# Mutating a minibinder against an HTH asnC-type domain-containing protein

The surface covered by this 93-residue minibinder consists mainly of a helix and a neighbouring β-strand of its target, an HTH asnC-type domain-containing protein. The helix presents a mix of hydrophobic and polar side chains, while the strand offers backbone groups for hydrogen bonding.

Target sequence: MPAELDRLDMKILDRLQIDASESSSEIADRVGLSQSPCWRRMQRLKEEGYVRHTVAVLDREKFGESMFIFAQLKMSRLSDQERDRFVHAVEATPEILEAYTLFGEMDVMLKVLAPNIAWYQNFTFRTLLRLPGVEDVRSTATLSELKCTHRLPLPSLPG

Starting binder sequence: GRRLRVELEVIRDGRRSRRLLRELEADDPELVEQTVRVALPNGDAVTLRFPIPFEDEALARAVGDEFGRVVESVAADDPDPSFEQTTSRRPLD

Modelled complex:
Amino acid sequence: MPAELDRLDMKILDRLQIDASESSSEIADRVGLSQSPCWRRMQRLKEEGYVRHTVAVLDREKFGESMFIFAQLKMSRLSDQERDRFVHAVEATPEILEAYTLFGEMDVMLKVLAPNIAWYQNFTFRTLLRLPGVEDVRSTATLSELKCTHRLPLPSLPG
Amino acid sequence: GRRLRVELEVIRDGRRSRRLLRELEADDPELVEQTVRVALPNGDAVTLRFPIPFEDEALARAVGDEFGRVVESVAADDPDPSFEQTTSRRPLD
């Protein structure tokens, strides 16, 4: 049974979404707890799976030019084996950062990180169009990143 | 065997040109023509046409590299790096 989250749990989780490198002492100060009870809540929340893992967010501009490209794939009907091969190939392709199935005219959406337009055309030809069941690709390059966040809006829990 | 072509079509500054990249022979009756079109904001465009399935990895790399170089050359005239890309297929007769 999932534990019911209280207001302090929610505040702790929100601090972790902002900066997971803060110590339990720093988080305690921000949420109005002493260090020991804050640390115990943090451990419980992690053990219960509310935090899947912690990662560093790199500044990609420091690694040279790059762009995000959203690709939509039209898929043929696939056998279970072909679908598994498609999913495996997507998972094994590090330049594909996100992949989702869609309702509507197109079947899959990808977010691809590309260093430039020439690379992306090569990637389409050599990788995307060769994936199991891909019939068509429609790609749009992004111009600027207006917002990108993984932070869930916590205090909106129902009730 | 039938002769199959890998071709580029470039629209640049209102002018259209075509270039043959490769000529192939194949006997596969299941071949289709794949088109990849890249459209730029200034109206320029590059279109690659090639048969599929395209199983030769070294040839696919060479064609992909040349396609990328041509797109980059055409795109260099436009300071906006944006583009749209679409693909389509049709049966070979």
């Amino acid at each position: 049974m999932p534990a019911e989250l209280d207001r302090l749990d929610m505040k702790i989780l929100d601090r972790l979404q902002i900066d997971a490198s803060e110590s339990s002492s720093e988080i305690a100060d921000r949420v109005g707890l002493s260090q020991s009870p804050c640390w115990r809540r943090m451990q419980r929340l992690k053990e219960e799976g509310y935090v899947r893992h912690t990662v560093a967010v790199l500044d990609r501009e420091k690694f040279g030019e790059s762009m995000f490209i959203f690709a939509q794939l039209k898929m043929s009907r696939l056998s279970d084996q072909e679908r598994d091969r498609f999913v495996h190939a997507v998972e094994a392709t590090p330049e594909i950062l996100e992949a989702y199935t869609l309702f509507g005219e197109m079947d899959v959406m990808l977010k691809v990180l590309a260093p430039n337009i020439a690379w992306y055309q090569n990637f389409t030809f050599r990788t995307l169009l060769r994936l199991p069941g891909v019939e068509d690709v429609r790609s749009t390059a992004t111009l600027s990143e207006l917002k990108c966040t993984h932070r869930l809006p916590l205090p909106s829990l129902p009730g | 065997g039938r002769r199959l072509r890998v071709e580029l079509e470039v629209i640049r500054d209102g002018r259209r040109s075509r270039r043959l990249l490769r000529e192939l022979e194949a006997d596969d009756p299941e071949l289709v023509e794949q088109t990849v079109r890249v459209a730029l904001p200034n109206g320029d465009a590059v279109t690659l046409r090639f048969p599929i399935p395209f199983e030769d990895e070294a040839l696919a790399r060479a064609v992909g590299d040349e396609f990328g170089r041509v797109v980059e050359s055409v795109a260099a005239d436009d300071p906006d790096p944006s583009f749209e890309q679409t693909t389509s297929r049709r049966p070979l007769d």

In the starting model, the binder's last strand paired with the target strand at Val137, Ser139 and Ala141. The binder's helix and parts of its sheet faced the target's helical stretch from Ile117 to Arg130. Every structure and effect on binding described here was computed, not measured in an experiment. Each candidate carried mutations in the binder and was compared with the working design, the best one up to that point.

1. Asp80Asn+Glu84His left predicted affinity about the same. Binder residue 80, in a loop, only grazed target Leu143 before and after. On the pairing strand, Glu84 had brushed target Ser139, and histidine brushed both Ser139 and Thr140. Neither acidic side chain appeared to contribute much, and the starting sequence remained the working design.

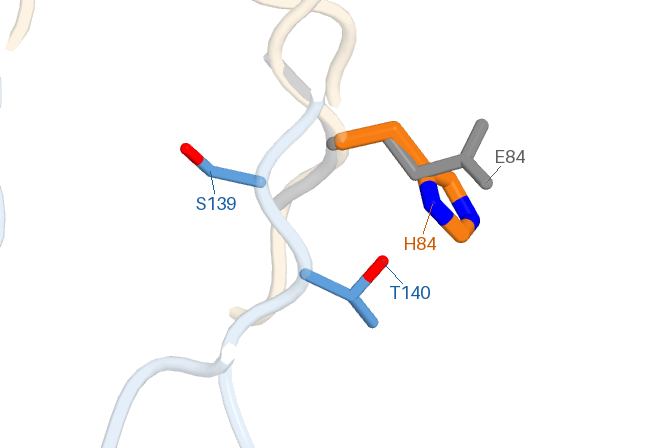
Glu84His is shown with the old side chain in gray, the new one in orange, and target Ser139 and Thr140 in blue. These views use one predicted model apiece and draw its polar contacts as dashes; the text counts only contacts that most of the models share.

2. Ser88Lys+Arg89His caused a large predicted loss. The backbone of binder Ser88 had hydrogen-bonded to target Asp136, while Arg89 had bonded to the target backbone at Val134 and Glu135. Histidine lacks arginine's reach, but the candidate could not be placed reliably on the target, so the cause remained uncertain.

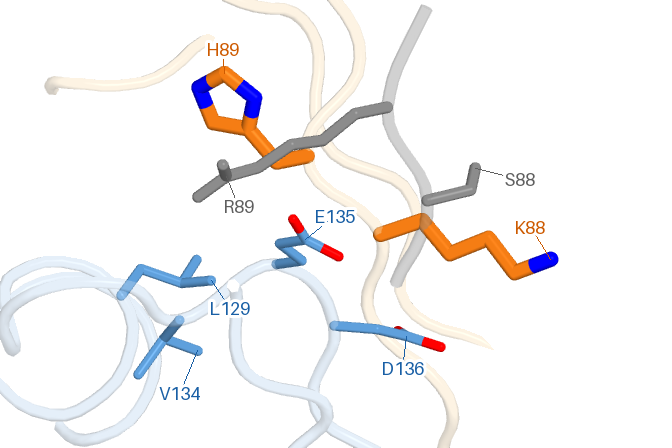
Ser88Lys and Arg89His appear beside target Leu129, Val134, Glu135 and Asp136.

3. With Val36Lys+Arg61Asp, predicted affinity was far lower. Binder Val36 had lightly touched target Leu129, and binder Arg61 had rested against the similarly charged target Arg126. Aspartate might have relieved that repulsion, yet no dependable complex emerged. Placing a charged lysine near a hydrophobic surface may have been costly, although the two mutations were not tested separately.

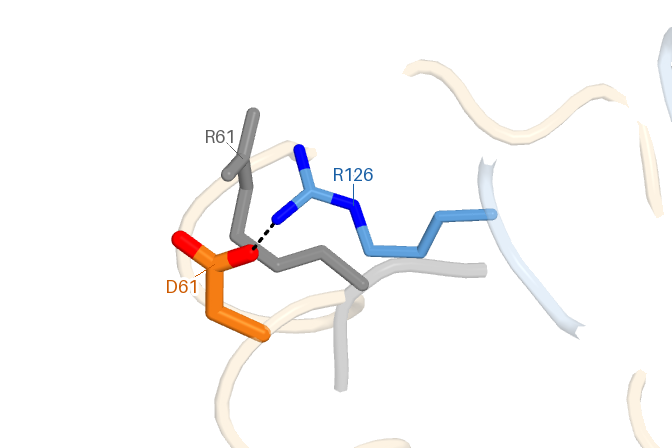
Arg61Asp is drawn with target Arg126.

4. Phe83Leu+Glu84Ala lowered predicted affinity sharply. Binder Phe83 had nestled among target Ile69, Ile117, Tyr120 and Ala141, and the new model was too uncertain to show where leucine sat. Since position 84 had already tolerated histidine, the likelier explanation was that leucine could not fill this hydrophobic pocket as the aromatic ring had.

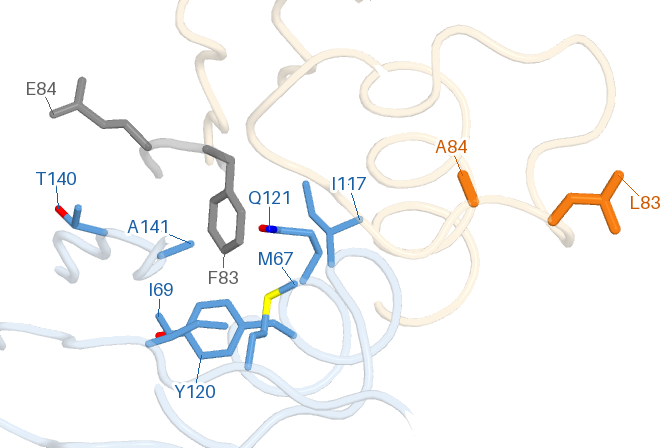
Phe83Leu and Glu84Ala are laid onto the earlier pose, near target Ile69, Ile117, Tyr120 and Ala141.

5. Asp65Thr+Arg89Gln made no appreciable difference to predicted affinity and was not kept. On the binder helix, Thr65 gave up the hydrogen bond to target Asn122, while Gln89 lost arginine's bonds to the target backbone. Elsewhere, binder Pro81 met target Leu143, and binder Arg61 stopped packing against target Arg126. The lost hydrogen bonds seemed dispensable, as they often are where water can replace them.

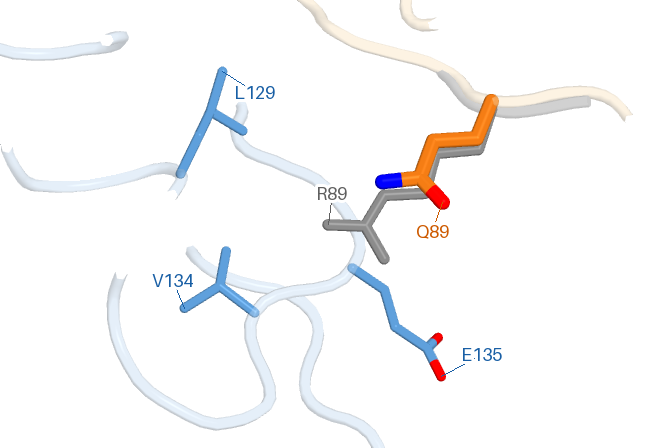
Arg89Gln is shown near target Leu129, Val134 and Glu135.

6. Val38Ser+Asp65His brought a large predicted loss. Val38, in the binder sheet, had packed against target Gln121, and binder Asp65 had bonded to target Asn122. Serine offers less nonpolar surface, and histidine is bulkier than the threonine tolerated at position 65. Without a trustworthy binding geometry, either could have been responsible.

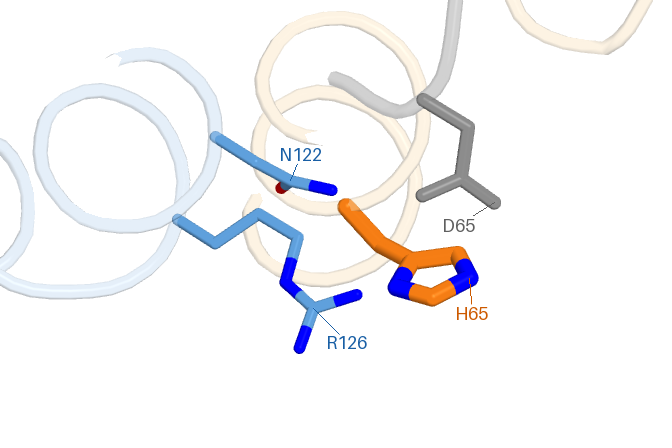
Asp65His is overlaid on the earlier pose beside target Asn122 and Arg126.

7. Predicted affinity was much lower for Gly68Ala+Arg89Asn. Gly68, on the binder helix, had just reached target Ala118, and Arg89 had bonded to the target backbone. No clear placement was found for the candidate. Glutamine had been tolerated at position 89, so crowding by the new methyl group at 68 was plausible, though the shorter asparagine could also have mattered.

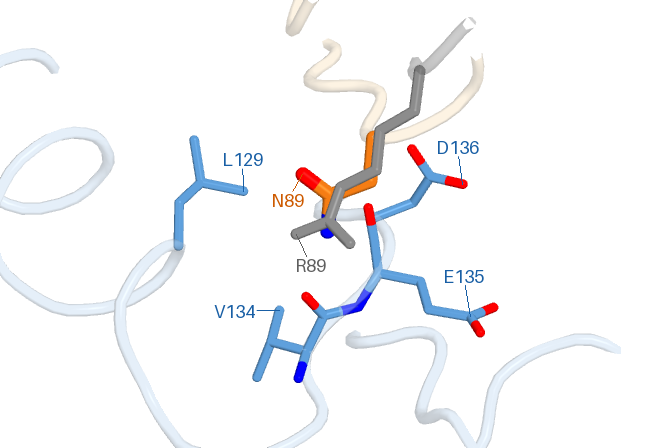
Arg89Asn is laid onto the earlier pose with target Leu129, Val134, Glu135 and Asp136.

8. Glu72Met+Phe83Ser produced a steep predicted loss. Binder Glu72 had lain against target Ala118, and Phe83 had occupied the hydrophobic pocket. The new contacts could not be read with confidence, but a small polar serine would presumably leave that pocket largely empty. Methionine may have added to the loss.

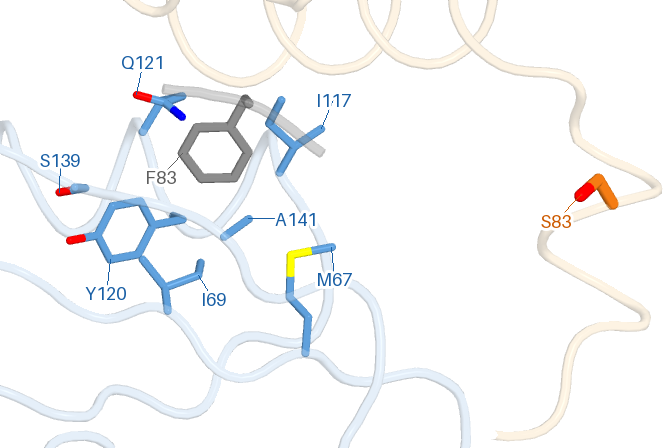
Phe83Ser is overlaid on the earlier pose among target Ile69, Ile117, Tyr120 and Ala141.

9. Val36Ala+Thr87Ala gave higher predicted affinity and became the working design. Binder Ala36 packed against target Phe125, where valine had only skimmed Leu129. Binder Ala87 kept the backbone pairing with target Val137 but shed threonine's other hydrogen bonds and packing. Around target Phe125, binder Gln34 and Phe67 gained contact as Phe54 and Val63 lost it. The smaller side chains may have let the binder settle more comfortably against the helix, though neither could be credited alone.

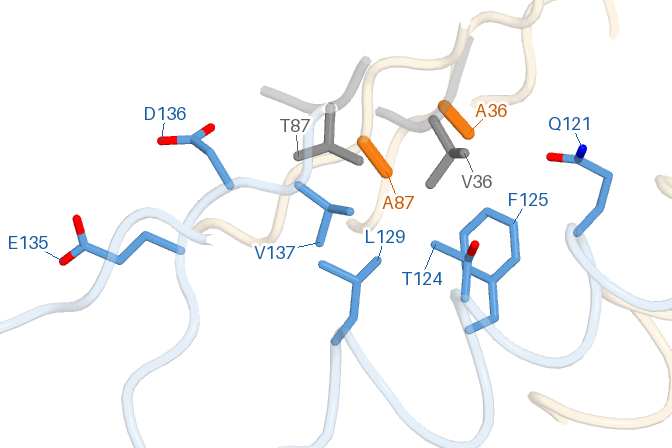
Val36Ala and Thr87Ala appear with target Phe125, Leu129, Asp136 and Val137.

10. For Gln34His+Gln85Leu, predicted affinity was far lower. Binder Gln85, on the pairing strand, had hydrogen-bonded to target Gln121, Thr124 and Ser139. Leucine preserved the backbone pairing and packed against target Tyr120 and Gln121, but its side chain cannot form hydrogen bonds. Binder His34 retained contact with target Leu129 and lost Phe125. Leaving the polar groups around position 85 without a partner probably contributed to the loss.

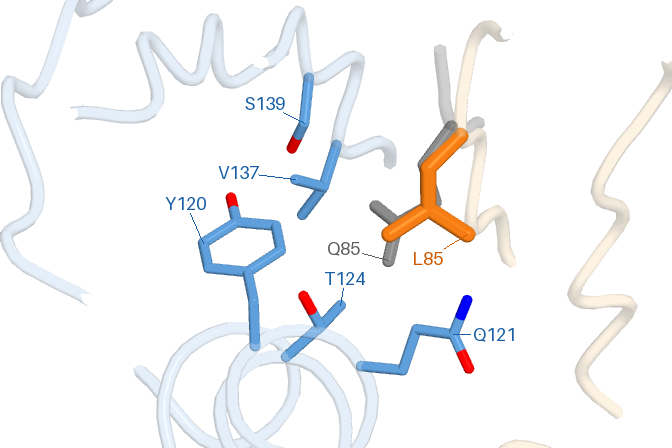
Gln85Leu is drawn among target Tyr120, Gln121, Thr124 and Ser139.

11. Gln85Tyr+Arg90Pro led to a large predicted loss. Tyrosine packed against target Tyr120, Gln121, Thr124 and Ser139 without reproducing glutamine's side-chain hydrogen bonds. Proline removed binder Arg90's salt bridge to target Asp136 and its bond to the Glu135 backbone, and binder Gln34 and Ala36 lost contact with target Phe125. Packing again seemed a poor substitute for polar bonding at position 85, although proline can also distort a strand.

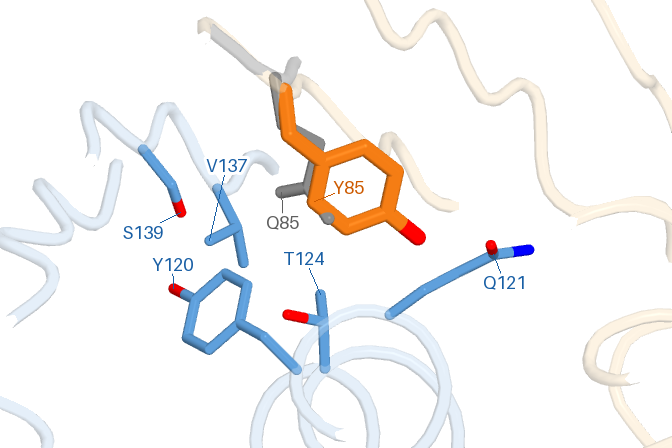
Gln85Tyr is shown with target Tyr120, Gln121, Thr124 and Ser139.

12. Arg69Lys+Ala87Gln left predicted affinity much lower. On the binder helix, Lys69 lost only a faint contact with target Ala118. Gln87 kept the backbone pairing, added a hydrogen bond to target Thr124 and packed against Leu129. However, binder Gln34 came away from target Phe125 and Leu129, and binder Val38 from target Gln121. The longer side chain at 87 may have made its own contacts at the expense of the wider fit.

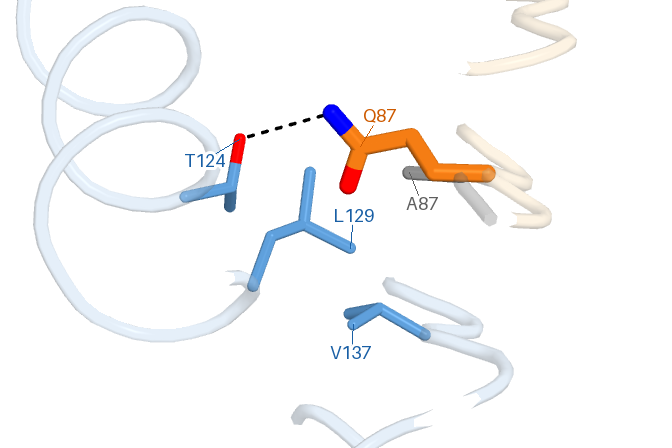
Ala87Gln appears beside target Thr124, Leu129 and Val137.

13. Gln34Ser+Ala36Gln resulted in a predicted loss. Binder Ser34 no longer reached target Phe125 or Leu129. Gln36 exchanged alanine's packing against Phe125 for contact with target Thr124 and hydrogen bonds to Gln121 and the helix backbone. Binder Phe50, Ile52 and Phe54 gained hydrophobic contacts, while Arg61 and Ser82 lost hydrogen bonds. The new contacts apparently did not repay those given up.

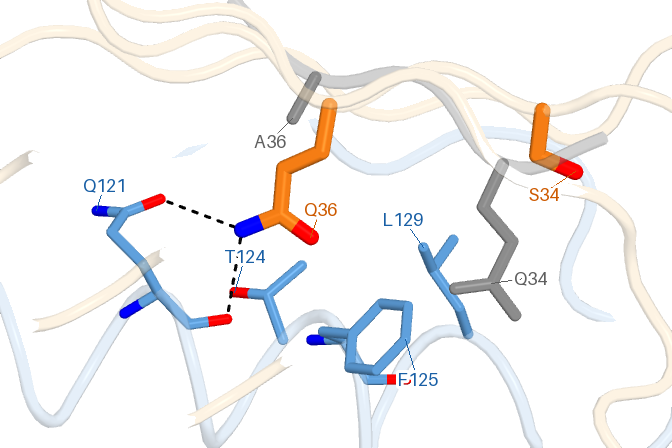
Gln34Ser and Ala36Gln are drawn with target Gln121, Thr124, Phe125 and Leu129.

14. With Arg69Val+Glu72Met, predicted affinity fell steeply. Both original residues sat on the binder helix near target Ala118, Arg69 grazing it and Glu72 packing against it. These modest contacts did not explain so large a loss, and the candidate had no convincing placement to inspect.

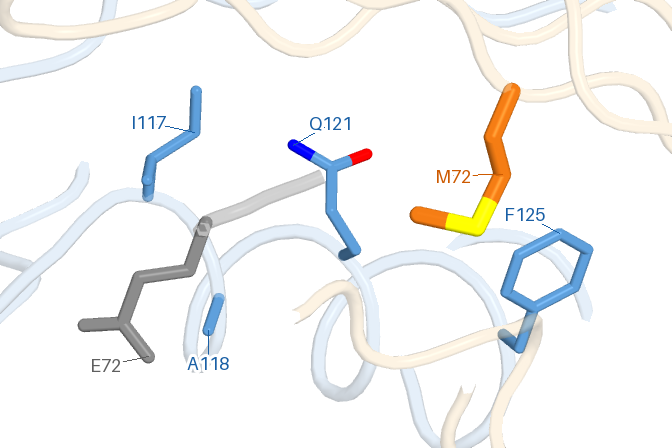
Glu72Met is laid onto the earlier pose near target Ile117, Ala118, Gln121 and Phe125.

15. Leu48Gly+Pro81Phe delivered a predicted gain and was carried forward as the working design. In the binder loop before the pairing strand, Pro81 had lacked a steady contact, whereas phenylalanine packed against target Ile117. Glycine removed binder Leu48's contact with target Phe125. Binder Gln34 and Ala36 also left that ring, while Val32 and Ile52 moved onto it. The gain could have come from the added aromatic contact, the repacking, or both.

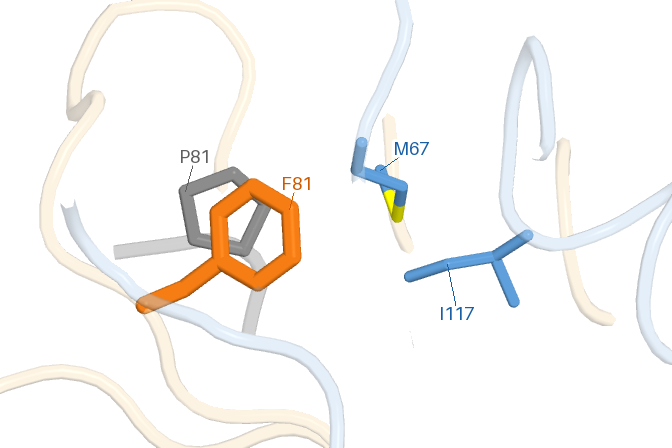
Pro81Phe is shown with target Met67 and Ile117.

16. Gly64Val+Phe83Val gave far lower predicted affinity. Binder Val83 kept its backbone pairing and its packing against target Ile117 and Ala141, but fell short of Ile69 and Tyr120. On the binder helix, Val64 pressed against target Ala118, Gln121 and Asn122, where glycine had made little contact. Binder Gln85 also lost its hydrogen bond to target Gln121. An underfilled pocket and extra bulk between the helices were both plausible causes.

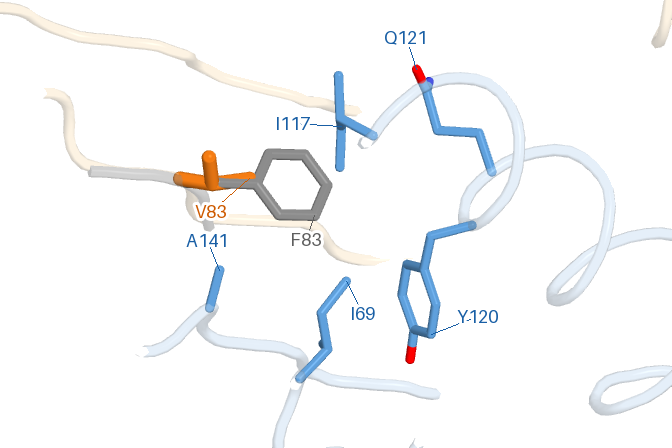
Phe83Val appears among target Ile69, Ile117, Tyr120, Gln121 and Ala141.

The best design overall was candidate 15, which carried Val36Ala+Leu48Gly+Pro81Phe+Thr87Ala relative to the start. Its predicted affinity was far higher than that of the starting binder, and its interface was modelled with confidence.

Final binder sequence: GRRLRVELEVIRDGRRSRRLLRELEADDPELVEQTARVALPNGDAVTGRFPIPFEDEALARAVGDEFGRVVESVAADDPDFSFEQTASRRPLD

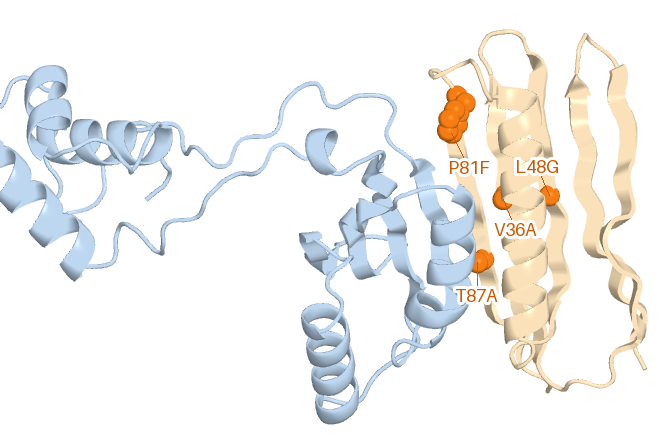
The whole final complex is shown with the target in pale blue, the binder in pale orange, and side chains that differ from the start as orange spheres.

For this target, the predictions favored a binder strand whose backbone pairs through positions 83, 85, 87 and 89 with target Ala141, Ser139, Val137 and Glu135. Along it, they favored phenylalanine at 83 to fill the hydrophobic pocket, glutamine at 85 to hydrogen-bond with target Gln121, Thr124 and Ser139, and a small residue such as alanine at 87.

Against the target helix, they favored mostly hydrophobic cover: binder Phe67 and Phe81 on target Ile117, and binder Val32, Ile52 and Ala60 around target Phe125. Small residues at binder positions 36 and 48 accompanied that arrangement, as did a salt bridge from binder Glu57 to target Arg130.

Candidates fared worse in the predictions when they shrank binder residue 83, replaced Gln85 with leucine or tyrosine, put long polar side chains at 36 or 87, enlarged Gly64 or Gly68, or placed methionine at 72. Because the mutations always came in pairs, each of these single-position preferences remains an inference.